The target was a DUF192 domain-containing protein from an unclassified Spirochaetota bacterium, or possibly one domain of it: MNFKCICTLLFLGLAFAPSISGNRFCLIQIINKNGTSAPLYAEVAETEEARRRGLMHRKEMPFNRGMLFVFEFEQRLNFWMKDTYLPLSIAFIDKDGVITEICDMRPLDTSVIRSKMPARYALEVSRGWFAKNNITQGSRIPFHGCVGK

The starting design was a 63-residue minibinder: MRLLNGYSPEELADMYIEFYEELFPDEEERLAALDEKLDEIDENPESTDEEREVARLIREEIA

Backbone model:
């Protein structure tokens, strides 16, 4: 691997810590209500262990980073903010890649956040990211091989 | 956030107690906050059987 290729990967900053979490990363595109694509570098939580850990204990996350939770089938999802110190938003996403609901959460909120509809995926981002990118209920994620199957 | 799906009711009860211990070091405030949350669960017609079982287990633990 030549020096320029290594430097380019390092400047992206995304691959610095693949061993820290063990989760892979994926660039996803979210198509907002205006038809414009918003890119996000998502850490993929697709094992039971990764989903249970989530973003617990993270002290910071770059604004254009997030976590995509992947399930084998649609189900009602329940999350809470125990041990979670980042201000976050979560989108619940059906099997067709459509965002059905977006919720904002404060650090250490005691509420259980339960999806109103079955969800195949959940996407966590920094609070304010969805609003900044005009992403709302009905926005779509064409997963382009980011998720298995 | 932390996913709750897949934990047993006993595990969830312990996790609730741990969470409230971290948030409310004072026992009187903690028990009052828990009692309010447990009443909310019991009184909510949309609460699942699992959520009601978790509430029952928490009450037994703190009684």
């Amino acid at each position: 691997m030549n020096f320029k290729c290594i430097c380019t990967l390092l400047f992206l900053g995304l691959a610095f810590a693949p061993s820290i979490s063990g989760n892979r990363f994926c660039l996803i595109q979210i198509i907002n209500k205006n038809g414009t694509s918003a890119p996000l570098y998502a850490e993929v939580a697709e094992t039971e262990e990764a989903r249970r850990r989530g973003l617990m204990h993270r002290k910071e996350m770059p604004f254009n980073r997030g976590m995509l939770f992947v399930f084998e089938f649609e189900q009602r999802l329940n999350f809470w903010m125990k041990d979670t110190y980042l201000p976050l938003s979560i989108a619940f996403i059906d099997k067709d890649g459509v965002i059905t609901e977006i919720c904002d959460m404060r650090p250490l909120d005691t509420s259980v956040i339960r999806s109103k509809m079955p969800a195949r995926y959940a996407l966590e981002v920094s609070r304010g990211w969805f609003a900044k990118n005009n992403i709302t209920q009905g926005s779509r994620i064409p997963f382009h091989g980011c998720v298995g199957k | 956030m932390r996913l709750l799906n897949g934990y047993s009711p006993e595990e969830l009860a312990d996790m609730y107690i741990e969470f409230y211990e971290e948030l409310f070091p004072d026992e009187e405030e903690r028990l009052a906050a828990l009692d309010e949350k447990l009443d909310e669960i019991d009184e909510n017609p949309e609460s699942t059987d699992e959520e009601r079982e978790v509430a029952r287990l928490i009450r037994e633990e703190i009684a």

The site consisted mainly of target loops, especially the stretches from Gln75 to Thr84 and from Leu108 to Arg114, with the helical residues Arg51 and Arg52 alongside. The binder's N-terminal loop lay along target Asn78, Phe79 and Trp80, hydrogen bonding to the backbone, while its first helix faced target Trp80, Lys82, Leu108 and Thr110. All structures and binding effects described here were computed rather than measured, and may be mistaken.

## Step 1: position 6

Serine in place of the binder's Gly6 left predicted affinity about the same. This loop residue kept its backbone hydrogen bond to target Arg52, and the new hydroxyl bonded to target Glu48 and Arg52. Such bonds may do little more than replace bonds to water. The starting design remained the running best.

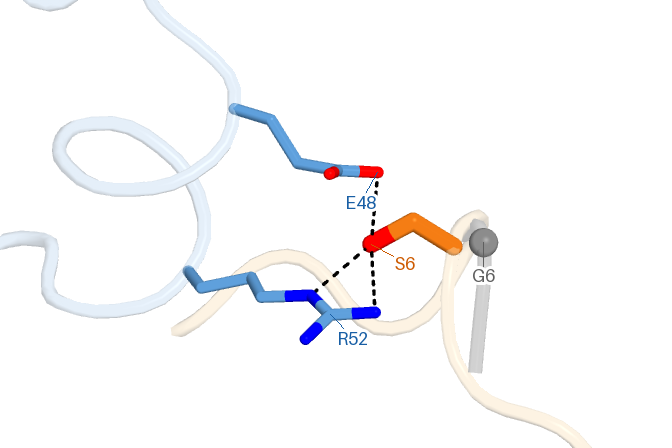
Serine in place of Gly6 near target Glu48 and Arg52, with the old residue gray, the new one orange and the target's residues blue. The close-ups each come from a single predicted structure, whose polar contacts are dashed; the description keeps to bonds found in a majority of the models.

## Step 2: position 7

With phenylalanine in place of Tyr7, the design scored level with the running best, which was retained. Both rings rested against target Arg52, suggesting that the tyrosine hydroxyl contributed little in this part of the binder's loop.

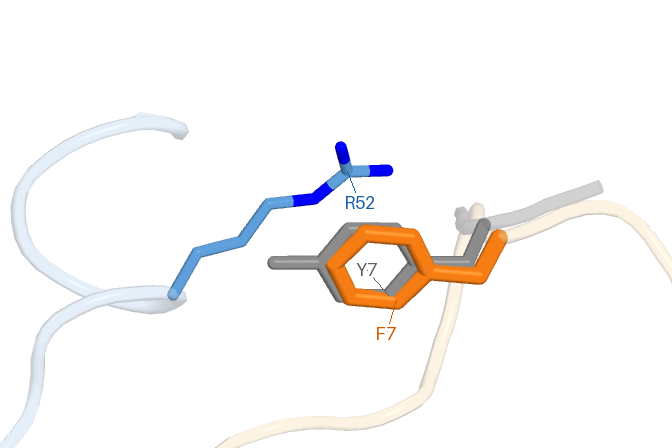
Phenylalanine in place of Tyr7, beside target Arg52.

## Step 3: position 19

Methionine in place of Phe19 was computed to be unfavorable. From the binder's first helix, the ring had touched target Trp80, Lys82 and Leu108 through Thr110. The mutant could not be placed reliably, so its contacts were unknown, but a flexible chain may fill that space less well than a broad, rigid ring.

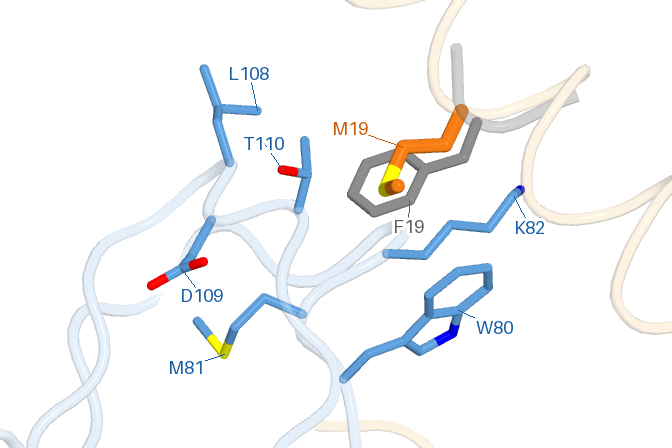
Methionine in place of Phe19, with target Trp80, Lys82, Leu108 and Thr110.

## Step 4: position 4

Predicted affinity decreased with tryptophan in place of Leu4. The leucine had nestled among target Asn78, Phe79, Trp80 and Val112 while its backbone paired with that of Asn78. No dependable binding arrangement emerged for the mutant, perhaps because the indole was too bulky for this spot.

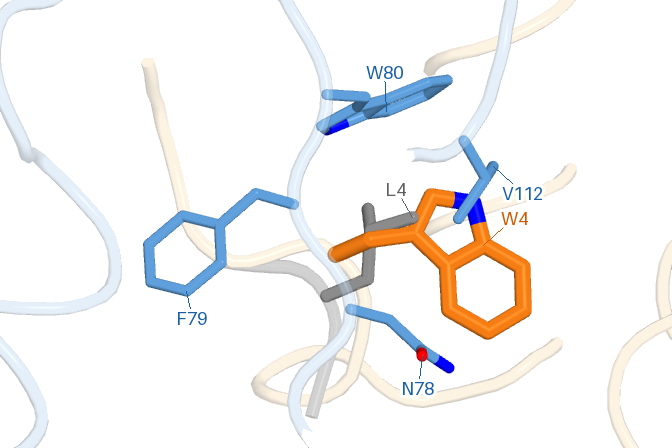
Tryptophan in place of Leu4, with target Asn78, Phe79, Trp80 and Val112.

## Step 5: position 3

Lysine in place of Leu3 scored below the running best. The leucine had lain against target Arg51, Phe71 and Phe79, whereas the mutant's placement was uncertain. A positive charge would plausibly be unwelcome between an arginine and aromatic rings.

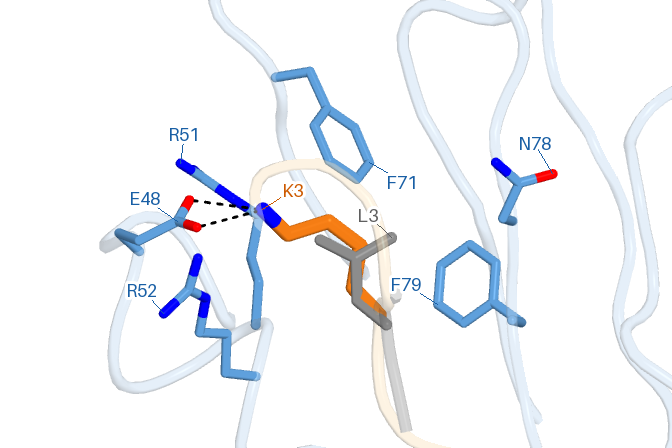
Lysine in place of Leu3, with target Arg51, Phe71 and Phe79.

## Step 6: position 3

Asparagine in place of Leu3 increased predicted affinity by a large margin and became the running best. It preserved the contacts with target Arg51, Phe71 and Phe79, and its side chain added a hydrogen bond to the backbone of target Asn78. New bonds also ran from binder Met1, Arg2 and Asn3 to the backbone of target Leu55, Arg52 and Arg51, respectively. A compact, neutral amide probably suited this position because it could satisfy a backbone polar group that leucine could not.

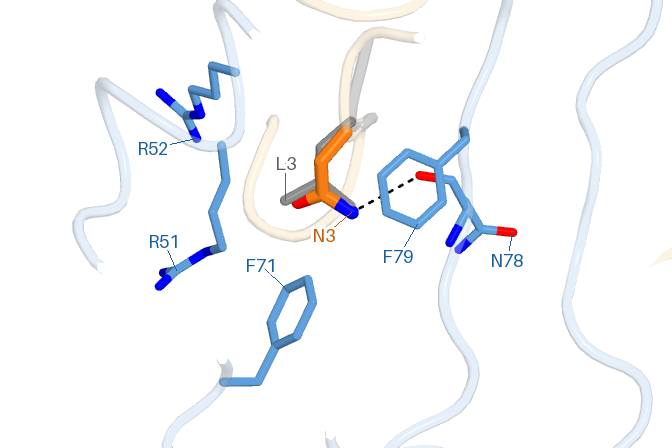
Asparagine in place of Leu3, with target Arg51, Phe71, Asn78 and Phe79.

## Step 7: position 16

On the design now carrying Asn3, valine in place of Tyr16 was computed to be strongly unfavorable. The tyrosine had reached from the first helix to target Trp80, but valine made no consistent contact with the target. The salt bridge from binder Glu18 to target Lys82 also disappeared. Valine was probably too short, and its branched shape is poorly suited to helices.

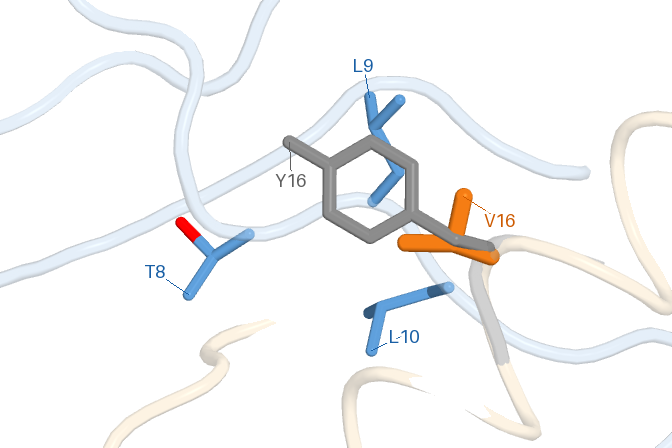
Valine in place of Tyr16, with the old binder laid onto the new pose and target Thr8, Leu9 and Leu10 drawn.

## Step 8: position 23

Methionine in place of Leu23, farther along the same helix, scored far below the running best. It kept leucine's contact with target Leu108 and also reached target Thr110. The contacts did not account for the drop.

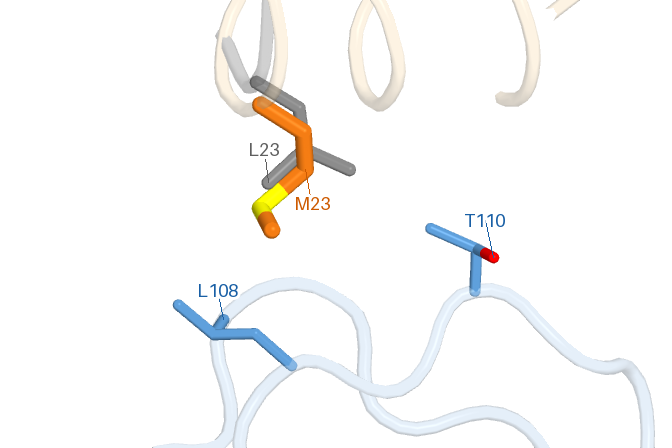
Methionine in place of Leu23, with target Leu108 and Thr110.

## Step 9: position 16

Phenylalanine in place of Tyr16 lowered predicted affinity. The ring still met target Trp80 and now touched target Val112 too. Since the mutation removed only a hydroxyl, a polar tip may have mattered here, although the tyrosine had shown no hydrogen bond to the target.

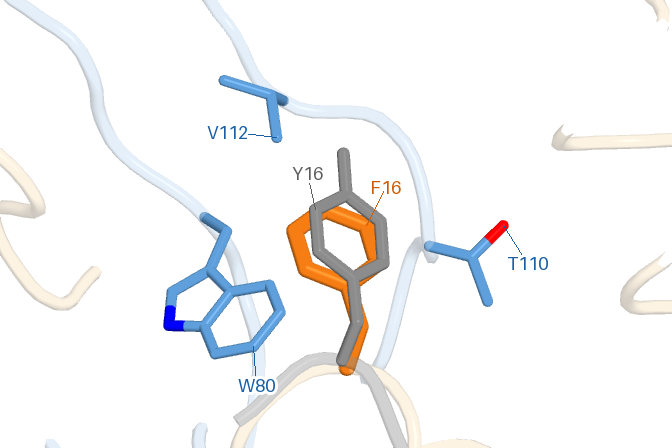
Phenylalanine in place of Tyr16, with target Trp80, Thr110 and Val112.

## Step 10: position 15

Aspartate in place of Met15, in the first helix, was computed to be unfavorable. Like methionine, it touched target Trp80, and it formed a salt bridge with target Lys82. However, binder Glu22 lost its own bridge to that lysine, and binder Arg2 lost its bridge to target Asp83. The new charge pair seemed to come at the expense of existing ones.

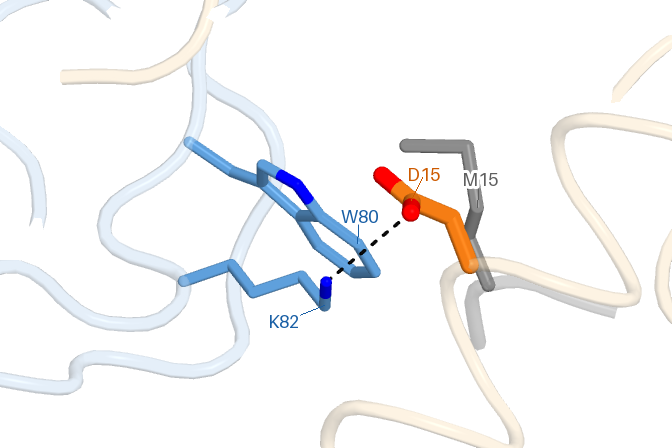
Aspartate in place of Met15, with target Trp80 and Lys82.

## Step 11: position 3

Predicted affinity fell steeply with methionine in place of Asn3. Contacts with target Arg51, Phe71 and Phe79 survived, but the hydrogen bonds to the backbone of Arg51 and Asn78 did not, and binder Asn5 lost its bond to target Gln75. This supported the inference that position 3 benefited from a short hydrogen-bonding side chain more than from hydrophobic bulk.

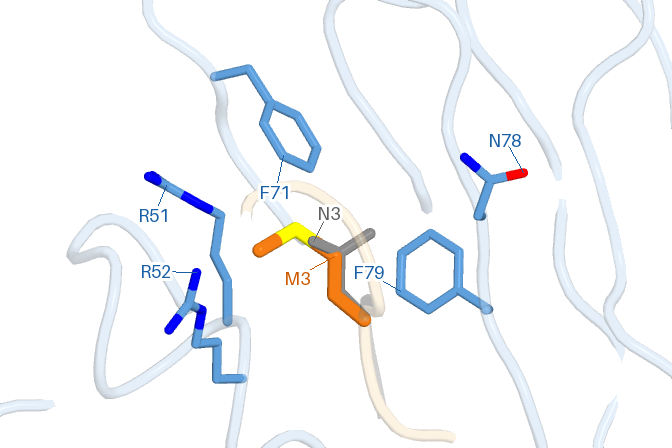
Methionine in place of Asn3, with the old binder laid onto the new pose and target Arg51, Phe71, Asn78 and Phe79 drawn.

## Step 12: position 16

A design with methionine in place of Tyr16 scored below the running best. Contact with target Trp80 persisted, while binder Met1 lost its backbone bond to target Leu55. As with phenylalanine, simply reaching the tryptophan with a nonpolar group appeared to be insufficient.

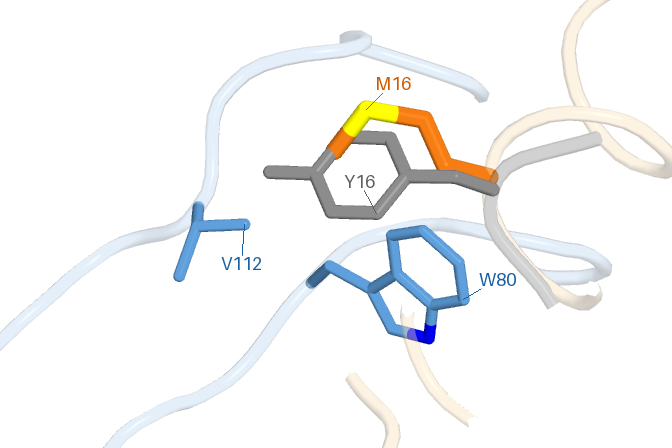
Methionine in place of Tyr16, with target Trp80 and Val112.

## Step 13: position 16

Arginine in place of Tyr16 was computed to be favorable, and it joined Asn3 in the running best. It maintained the contact with target Trp80 and added a hydrogen bond to the backbone of target Thr110. Lys37, in the binder's second helix, also gained a bond to that threonine. A long side chain with a polar end seemed to suit this position, which would explain why tyrosine had outscored valine, phenylalanine and methionine.

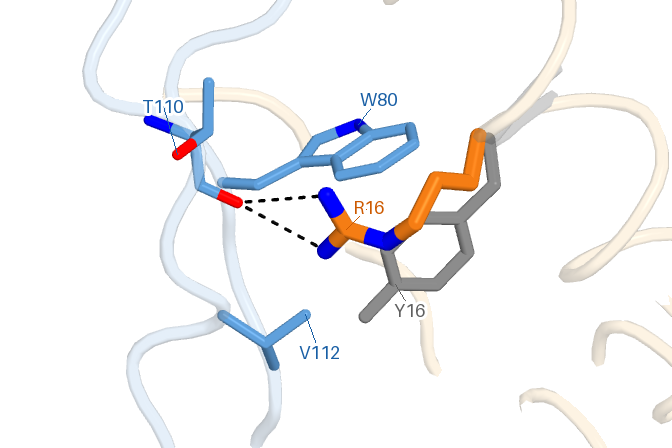
Arginine in place of Tyr16, with target Trp80, Thr110 and Val112.

## Step 14: position 15

Phenylalanine in place of Met15 caused a large decrease in predicted affinity. Both side chains touched target Trp80, but binder Arg2 shifted its contacts and lost the salt bridge to target Asp83, as it had with aspartate at position 15. Methionine's flexible, neutral chain may have fitted beside the tryptophan without disturbing the binder's loop.

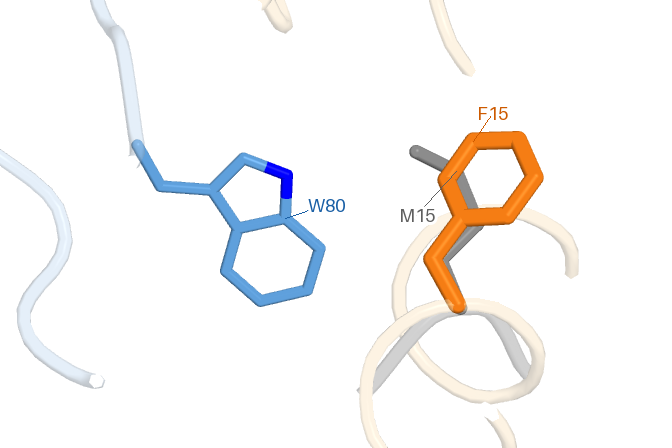
Phenylalanine in place of Met15, beside target Trp80.

## Step 15: position 7

Threonine in place of Tyr7 was computed to be highly unfavorable. It traded the ring's contact with target Arg52 for a hydrogen bond. Binder Arg2 lost its bond to the backbone of Arg52 and came close to that residue's like charge. Given that phenylalanine had been tolerated, the aromatic face against the arginine was probably what counted.

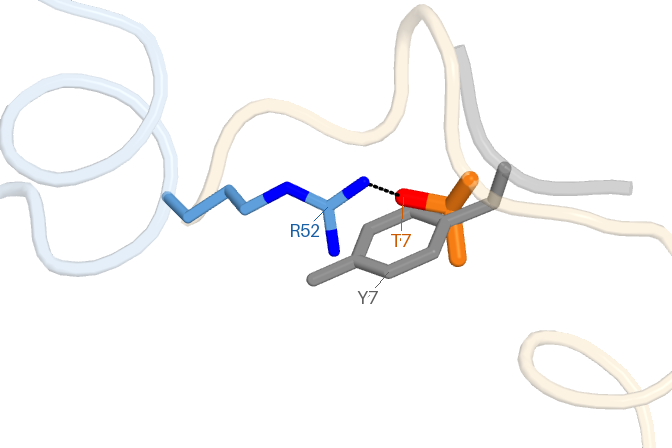
Threonine in place of Tyr7, beside target Arg52.

## Step 16: position 2

Histidine in place of Arg2 scored below the running best. It retained the contact with target Met56 and the backbone pairing with target Trp80, but lost the salt bridge to Asp83 and the hydrogen bond to the backbone of Arg52. Shorter and mostly uncharged, histidine avoided arginine's like-charge approach to target Lys82, yet this apparently did not repay the losses.

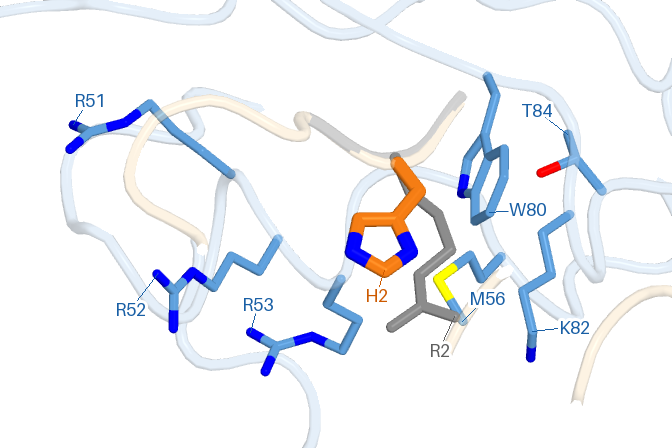
Histidine in place of Arg2, with target Arg52, Met56, Trp80 and Lys82.

## The resulting design

The best design overall carried asparagine in place of Leu3 and arginine in place of Tyr16. It scored far above the start in predicted affinity, and its interface was modelled with confidence.

Its sequence was: MRNLNGYSPEELADMRIEFYEELFPDEEERLAALDEKLDEIDENPESTDEEREVARLIREEIA

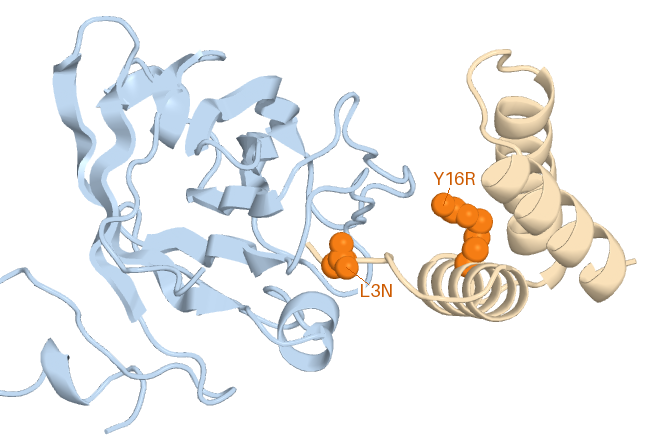
The final complex, with the target pale blue, the binder pale orange and the side chains of Asn3 and Arg16 as orange spheres.

The predictions favored an N-terminal loop hydrogen bonded to the target's backbone. Within that loop, they preferred arginine at position 2 to reach target Asp83, asparagine at 3 to bond to target Asn78, leucine over tryptophan at 4, and an aromatic ring at 7 against target Arg52. Binder Met1 also made extensive contacts but was never varied. In the first helix, they favored methionine at 15 and phenylalanine at 19 around target Trp80, a long, polar-tipped arginine at 16 reaching target Thr110, and leucine at 23 against target Leu108.

The predictions argued against lysine or nonpolar chains at position 3, short or purely nonpolar residues at 16, replacing the rings at 7 and 19 with nonaromatic side chains, and changes at 15 that disrupted nearby salt bridges. Extra contacts alone were a poor guide: both favorable mutations kept the old residue's contacts while adding a side-chain hydrogen bond to the target's backbone.